Designing a minibinder against a bacterial GDP-mannose pyrophosphatase

A tryptophan, large and flat, sits in a short helical stretch near the C-terminus of this bacterial GDP-mannose pyrophosphatase. It belongs to a site made of helices, strands and loops, with several aliphatic side chains and a few basic ones.

The target sequence is: MEVERVERSETVFAGRLLQVSRDHVLLADGRRAIREVAHHPGAVAILPIRDDGRIVFVRQYRYAVGKTLLEIPAGTREANEEPDACALRELEEETGYRAGRLRELIRFYVSPGWTDEELVVFVAEALSAGAAHPAGDERLHVVELAPEEAREALRTGSICDAKSVIALLGYFGWTLL

The starting binder, a 63-residue design with two helices, is: SEYGELTPRQRARWAQLISAIIRLARRAGDDPEGRREALRQIAQLLGDFFLFLWEDNQRRARQ

All structures and outcomes here are predicted by a model, and none has been measured. The starting design cannot be placed on the target with confidence. Each mutant is made from the best design so far, the incumbent, and compared with it. Mutated positions always refer to the binder.

1. What happens with L to K at position 39? The mutant ranks lower, and the starting design remains the incumbent. The mutation puts a positive charge in place of a hydrophobic side chain in the second helix. Neither version has a reliable pose, so contacts cannot explain the difference.

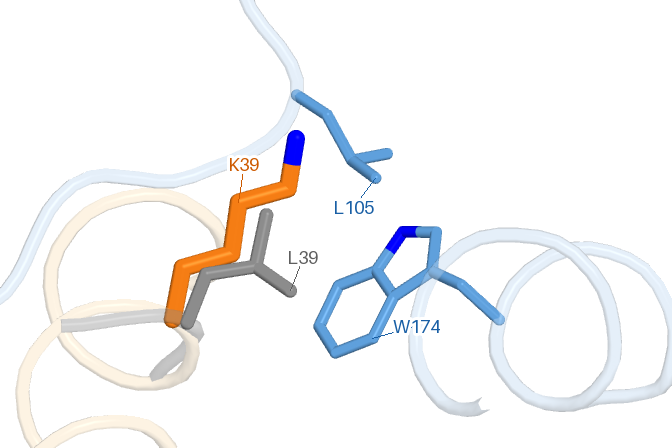
L to K at position 39 near target L105 and W174, with the old binder laid onto the new pose, the old side chain gray, the new one orange and target residues blue. These views use one predicted model apiece and draw its polar contacts as dashes; the description keeps to bonds found in a majority of the models.

2. How does the design respond to Y to V at position 3 with L to Q at position 6? The predicted effect is negative, and the pair is dropped. The binder's N-terminal loop gives up an aromatic ring and trades a leucine for a polar amide. Its placement is uncertain before and after, and neither mutation can be singled out.

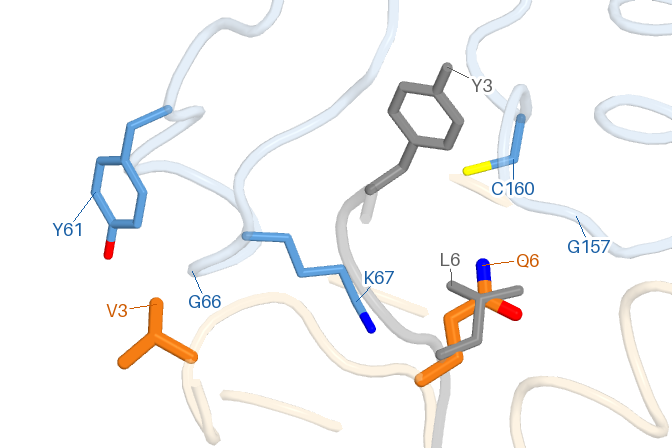
Y to V at position 3 and L to Q at position 6 near target Y61, K67 and C160, with the old binder laid onto the new pose.

3. What comes of A to S at position 28? Predicted affinity increases sharply, and this mutant becomes the incumbent. The binder now has a well-defined pose, in which S28, in its first helix, makes a hydrogen bond to target W174. Serine adds a hydroxyl with little bulk, which may help seat the helix beside the tryptophan, though that bond alone need not explain so large a gain.

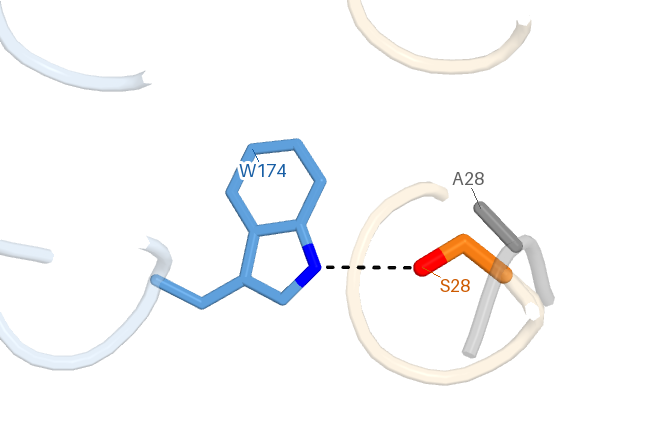
A to S at position 28, with target W174.

4. What about A to S at position 25, together with F to S at position 49? The pair is predicted to be severely damaging and is discarded. In the incumbent, binder A25 rests against target W174, and binder F49 grazes target C160. With both serines, the pose becomes uncertain. Polar groups may be poorly suited to these nonpolar contacts, but either mutation could be responsible.

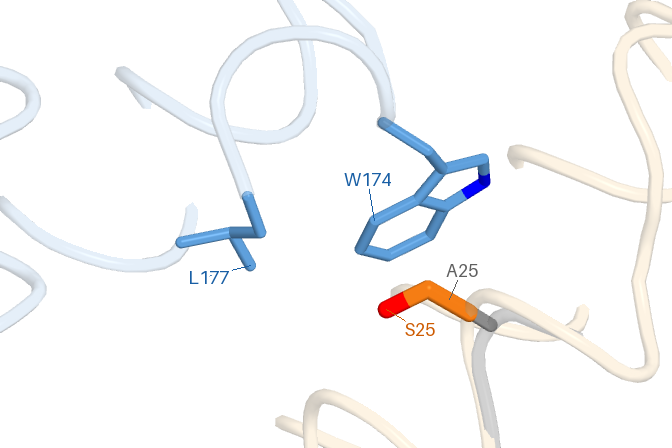
A to S at position 25, with target W174 and L177.

5. How do E to L at position 5 and A to Y at position 43 fare? Together they are predicted to be tolerated, with no clear gain, so the incumbent stays. Position 5 keeps its backbone hydrogen bond to target K67. Binder Y43 retains the alanine's contacts with target F108 and I166, reaches V110 and A162, and hydrogen-bonds to the V110 backbone. Elsewhere, binder R35 settles against target W174 while binder S28 loses its bond to that residue. Gains and losses may cancel.

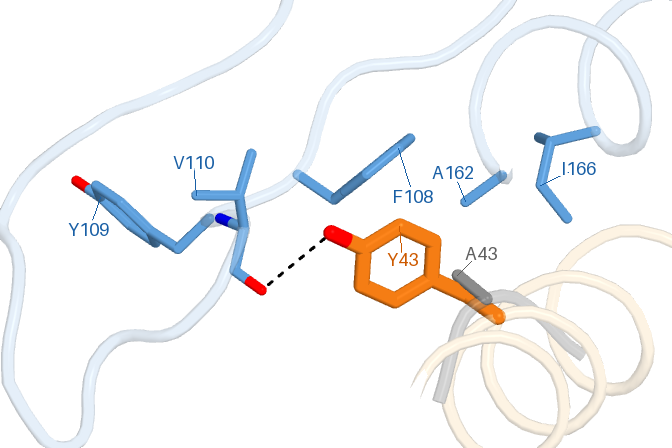
A to Y at position 43, with target F108, V110, A162 and I166.

6. What does I to L at position 42 do? The mutant ranks far lower and is set aside. Binder I42, in the second helix, lies against target I166 and W174, whereas the leucine version cannot be placed reliably. The two side chains are isomers of similar hydrophobicity, so the likely difference is shape: leucine branches one carbon farther from the backbone.

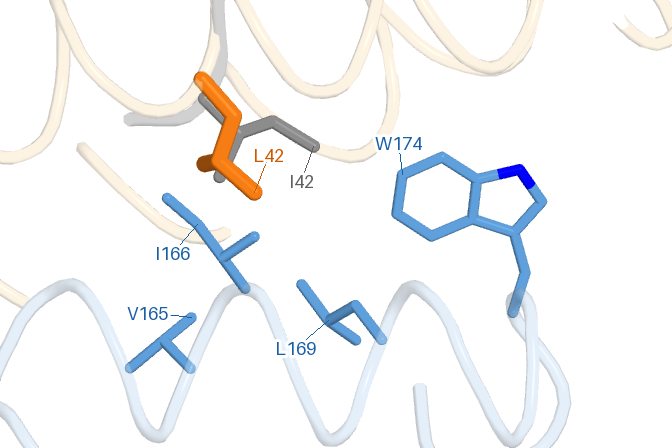
I to L at position 42, with target V165, I166, L169 and W174.

7. What is the effect of W to F at position 14? It is computed to be strongly unfavorable, and the tryptophan stays. Binder W14, in the first helix, hydrogen-bonds to the backbone of target L154 and R155 and lies over G157 and C160. The mutant has no dependable pose. Phenylalanine is smaller and lacks the indole NH, so it probably cannot supply the same combination of surface and polar anchoring.

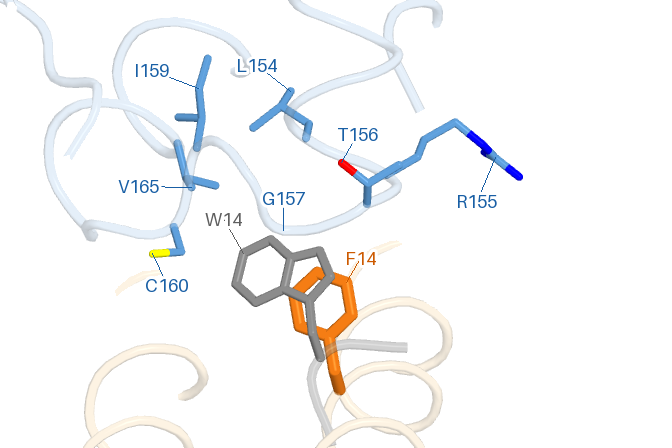
W to F at position 14, with target L154, R155, G157 and C160.

8. Where do S to Q at position 1 and R to W at position 35 leave the design? Predicted affinity decreases steeply, and neither is kept. Binder S1 has no lasting target contact, while binder R35 brushes target L169, G170, G173 and W174. The mutant loses its defined pose. A rigid indole might crowd a spot that flexible arginine can skirt, although the pairing leaves this unproven.

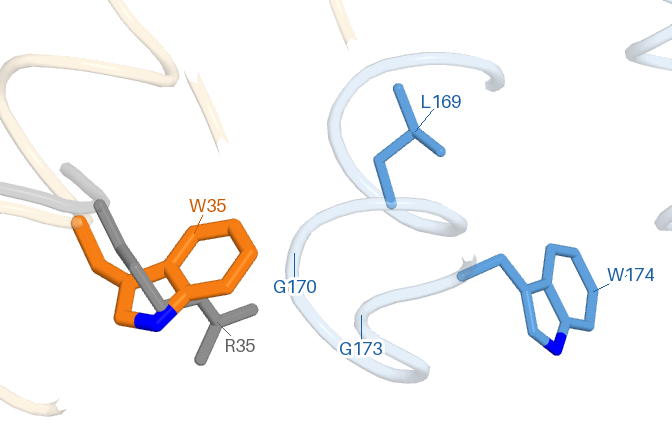
R to W at position 35, with target L169, G170, G173 and W174.

9. What follows from I to W at position 18? The predicted effect is positive, and the mutant takes over as incumbent. Binder I18 only just reaches target L154, but W18 lies against L154, R155 and L177. The broad ring appears to fill space that isoleucine leaves open. Binder R35 also gains contact with target W174, and binder L53 and N57 with target V65, while binder I22 loses touch with target L177.

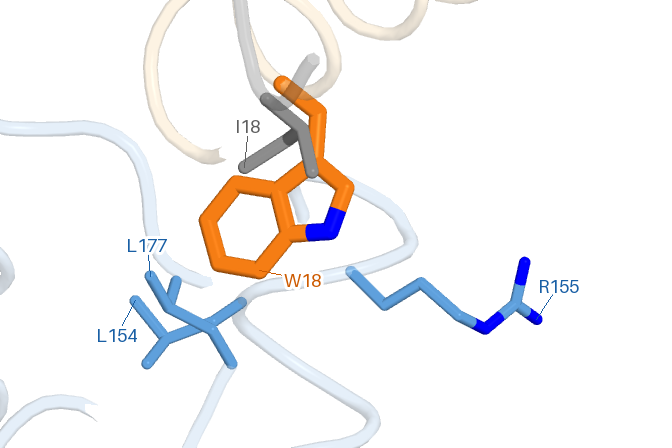
I to W at position 18, with target L154, R155 and L177.

10. How does A to M at position 25 turn out? It is predicted to be highly damaging and is not carried forward. Binder A25 sits against target W174, whereas M25 contacts L169 instead. Binder S28 and A38 both lose their contacts with target W174, and binder I21 parts from target L177. The longer side chain seems to disrupt the close fit around the tryptophan.

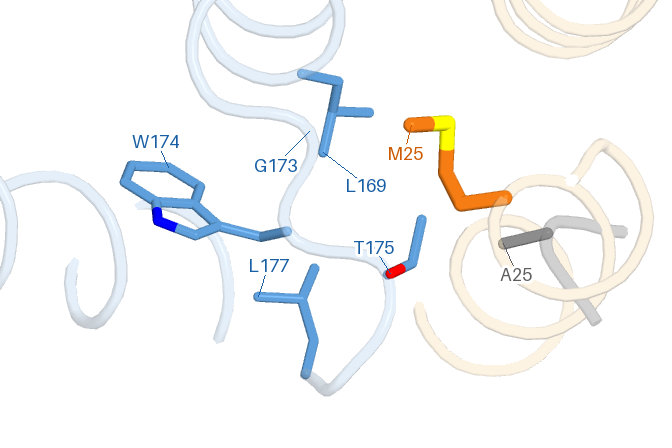
A to M at position 25, with target L169, W174 and L177.

11. What happens when W to L at position 14 accompanies W to Q at position 18? The mutant ranks much lower, leaving the incumbent in place. The binder's two tryptophans together cover the target from L154 to C160, with W14 supplying hydrogen bonds to the backbone. Without them, no trustworthy pose remains. The loss of aromatic surface is a plausible cause, though the cost cannot be divided between the mutations.

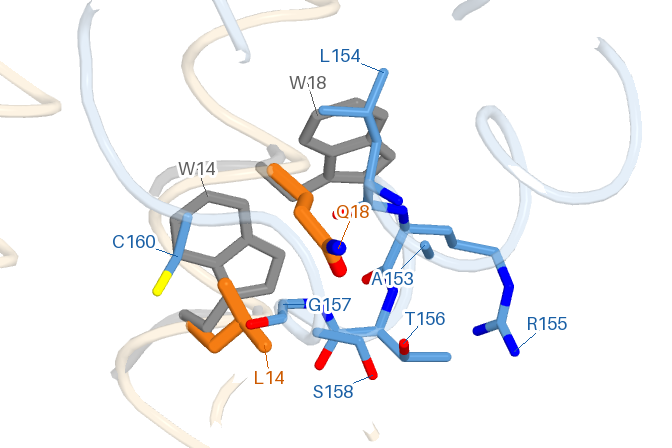
W to L at position 14 and W to Q at position 18 near target L154, R155, G157 and C160, with the mutant laid onto the earlier design's pose.

12. What does the design make of N to F at position 57? The mutant ranks about level with the incumbent and is not adopted. Binder N57, late in the second helix, touches target V65, and F57 extends this to G66. Binder I22 regains target L177, binder R35 hydrogen-bonds to the target L169 backbone, and binder R60 no longer sits near the like charge of target K67. These changes look helpful, so the contacts do not explain the flat result.

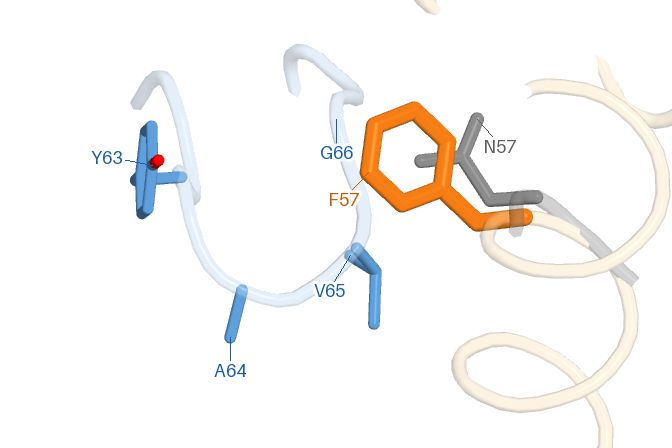
N to F at position 57, with target A64, V65 and G66.

13. What results from I to M at position 42 plus W to I at position 54? The pair is computed to be favorable, and both enter the incumbent. Binder M42 keeps the isoleucine's contact with target W174 but not with I166, and binder I54 touches target A64 as the tryptophan does. Binder W18 loses contact with target R155, and binder I21 with target L177. The contacts therefore do not account for the gain. Unbranched methionine may adapt where leucine cannot, but the benefit could equally come from position 54.

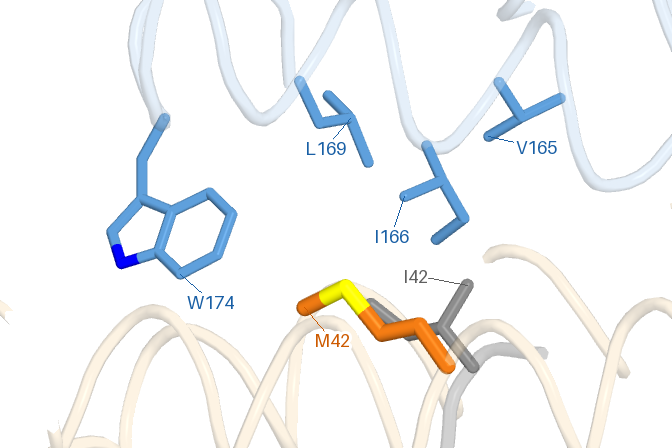
I to M at position 42, with target V165, I166, L169 and W174.

14. How do L to T at position 39 and R to L at position 40 perform? The predicted effect is strongly negative, and both are dropped. Binder L39 nestles among target I106, I166, L169, G170 and W174, while binder R40 only skims target I106, R107 and F108. The mutant's placement is uncertain. Shorter, more polar threonine probably suits that hydrophobic hollow poorly, in keeping with the lysine result in mutant 1, but position 40 may contribute too.

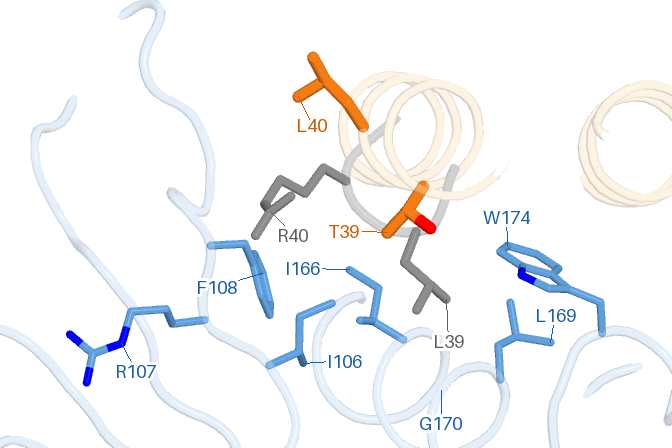
L to T at position 39 and R to L at position 40, with target I106, F108, I166, L169 and W174.

15. What about L to G at position 6, combined with W to F at position 14? Predicted affinity decreases, and the incumbent stands. Binder L6 touches target G157, but glycine makes no stable contact. Binder F14 lies against target R155, T156 and G157, without the tryptophan's hydrogen bonds or its contact with C160. Binder G4 and E5 lose their backbone hydrogen bonds to target T68 and K67, respectively, and binder F49 leaves target C160. A pose survives here, unlike in mutant 7, but both results suggest that phenylalanine is an incomplete substitute.

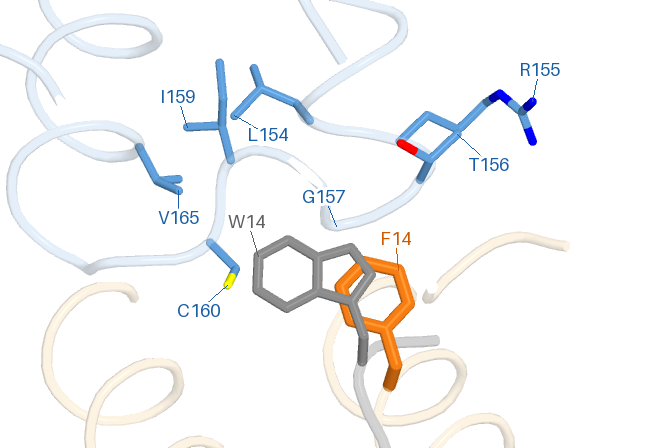
W to F at position 14, with target L154, R155, T156, G157 and C160.

16. What is the outcome of Q to E at position 10 with R to Y at position 40? The pair is predicted to be advantageous and gives a new incumbent. The hydrogen bond from binder Q10 to target K67 becomes a salt bridge with E10. Binder Y40 rests against target I106 and F108, which arginine only skims, and binder W18 recovers its contact with target R155. Charge pairing and added nonpolar contact are both plausible contributors, and neither is tested alone.

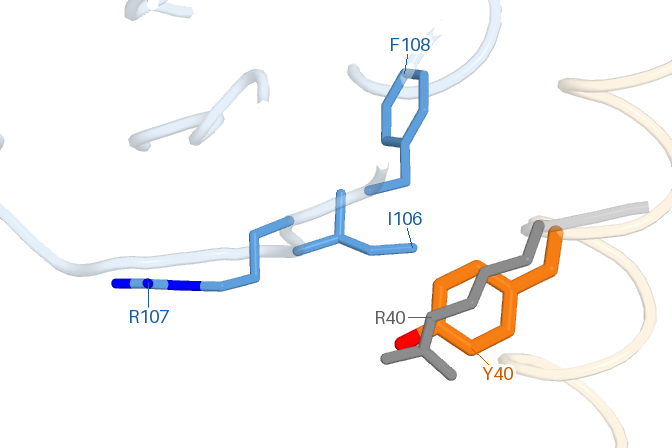
R to Y at position 40, with target I106, R107 and F108.

17. What does E to N at position 5 bring? Predicted affinity is essentially unchanged, so the incumbent keeps its glutamate. Both residues hydrogen-bond to target K67 through their backbone, as leucine does in mutant 5. This probably explains why the side chain matters little at this loop position.

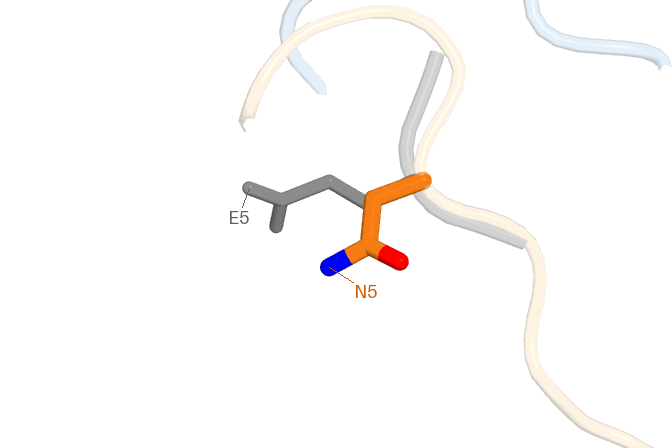
E to N at position 5, with no target residue close enough to be drawn.

The best design overall is mutant 16, which ranks far higher than the start and has a confidently predicted interface. It carries Q to E at position 10, I to W at position 18, A to S at position 28, R to Y at position 40, I to M at position 42 and W to I at position 54.

Its sequence is: SEYGELTPRERARWAQLWSAIIRLARRSGDDPEGRREALYQMAQLLGDFFLFLIEDNQRRARQ

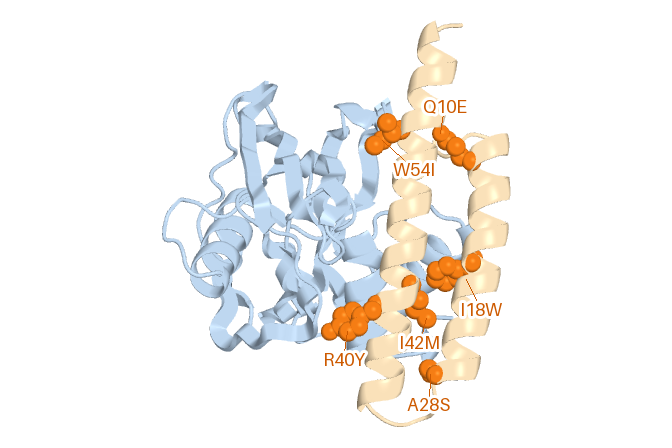
The whole final complex, with the target pale blue, the binder pale orange and the side chains that differ from the start shown as orange spheres.

What does this target want from a binder? The predictions favor a close fit around target W174, with a small alanine at binder position 25, a hydrogen-bonding serine at 28, leucine at 39 and methionine or isoleucine at 42. They also favor tryptophans at binder positions 14 and 18, the first bonding to the backbone of target L154 and R155 and the second covering those residues and L177. An acidic residue at 10 facing target K67 and a tyrosine at 40 against target I106 and F108 are favored as a pair. Binder L46, F49, F50, L53 and I54 continue the modelled hydrophobic face toward target A64 and V65, while position 5 accepts varied side chains.

The predictions argue against methionine at binder position 25, lysine at 39, leucine at 42 and smaller replacements for W14. Serine at 25, tryptophan at 35 and threonine at 39 are suspect too, though each is tested only alongside another mutation. Extra contact is not always rewarded: mutants with larger aromatics at 43 or 57 touch more of the target without a predicted gain.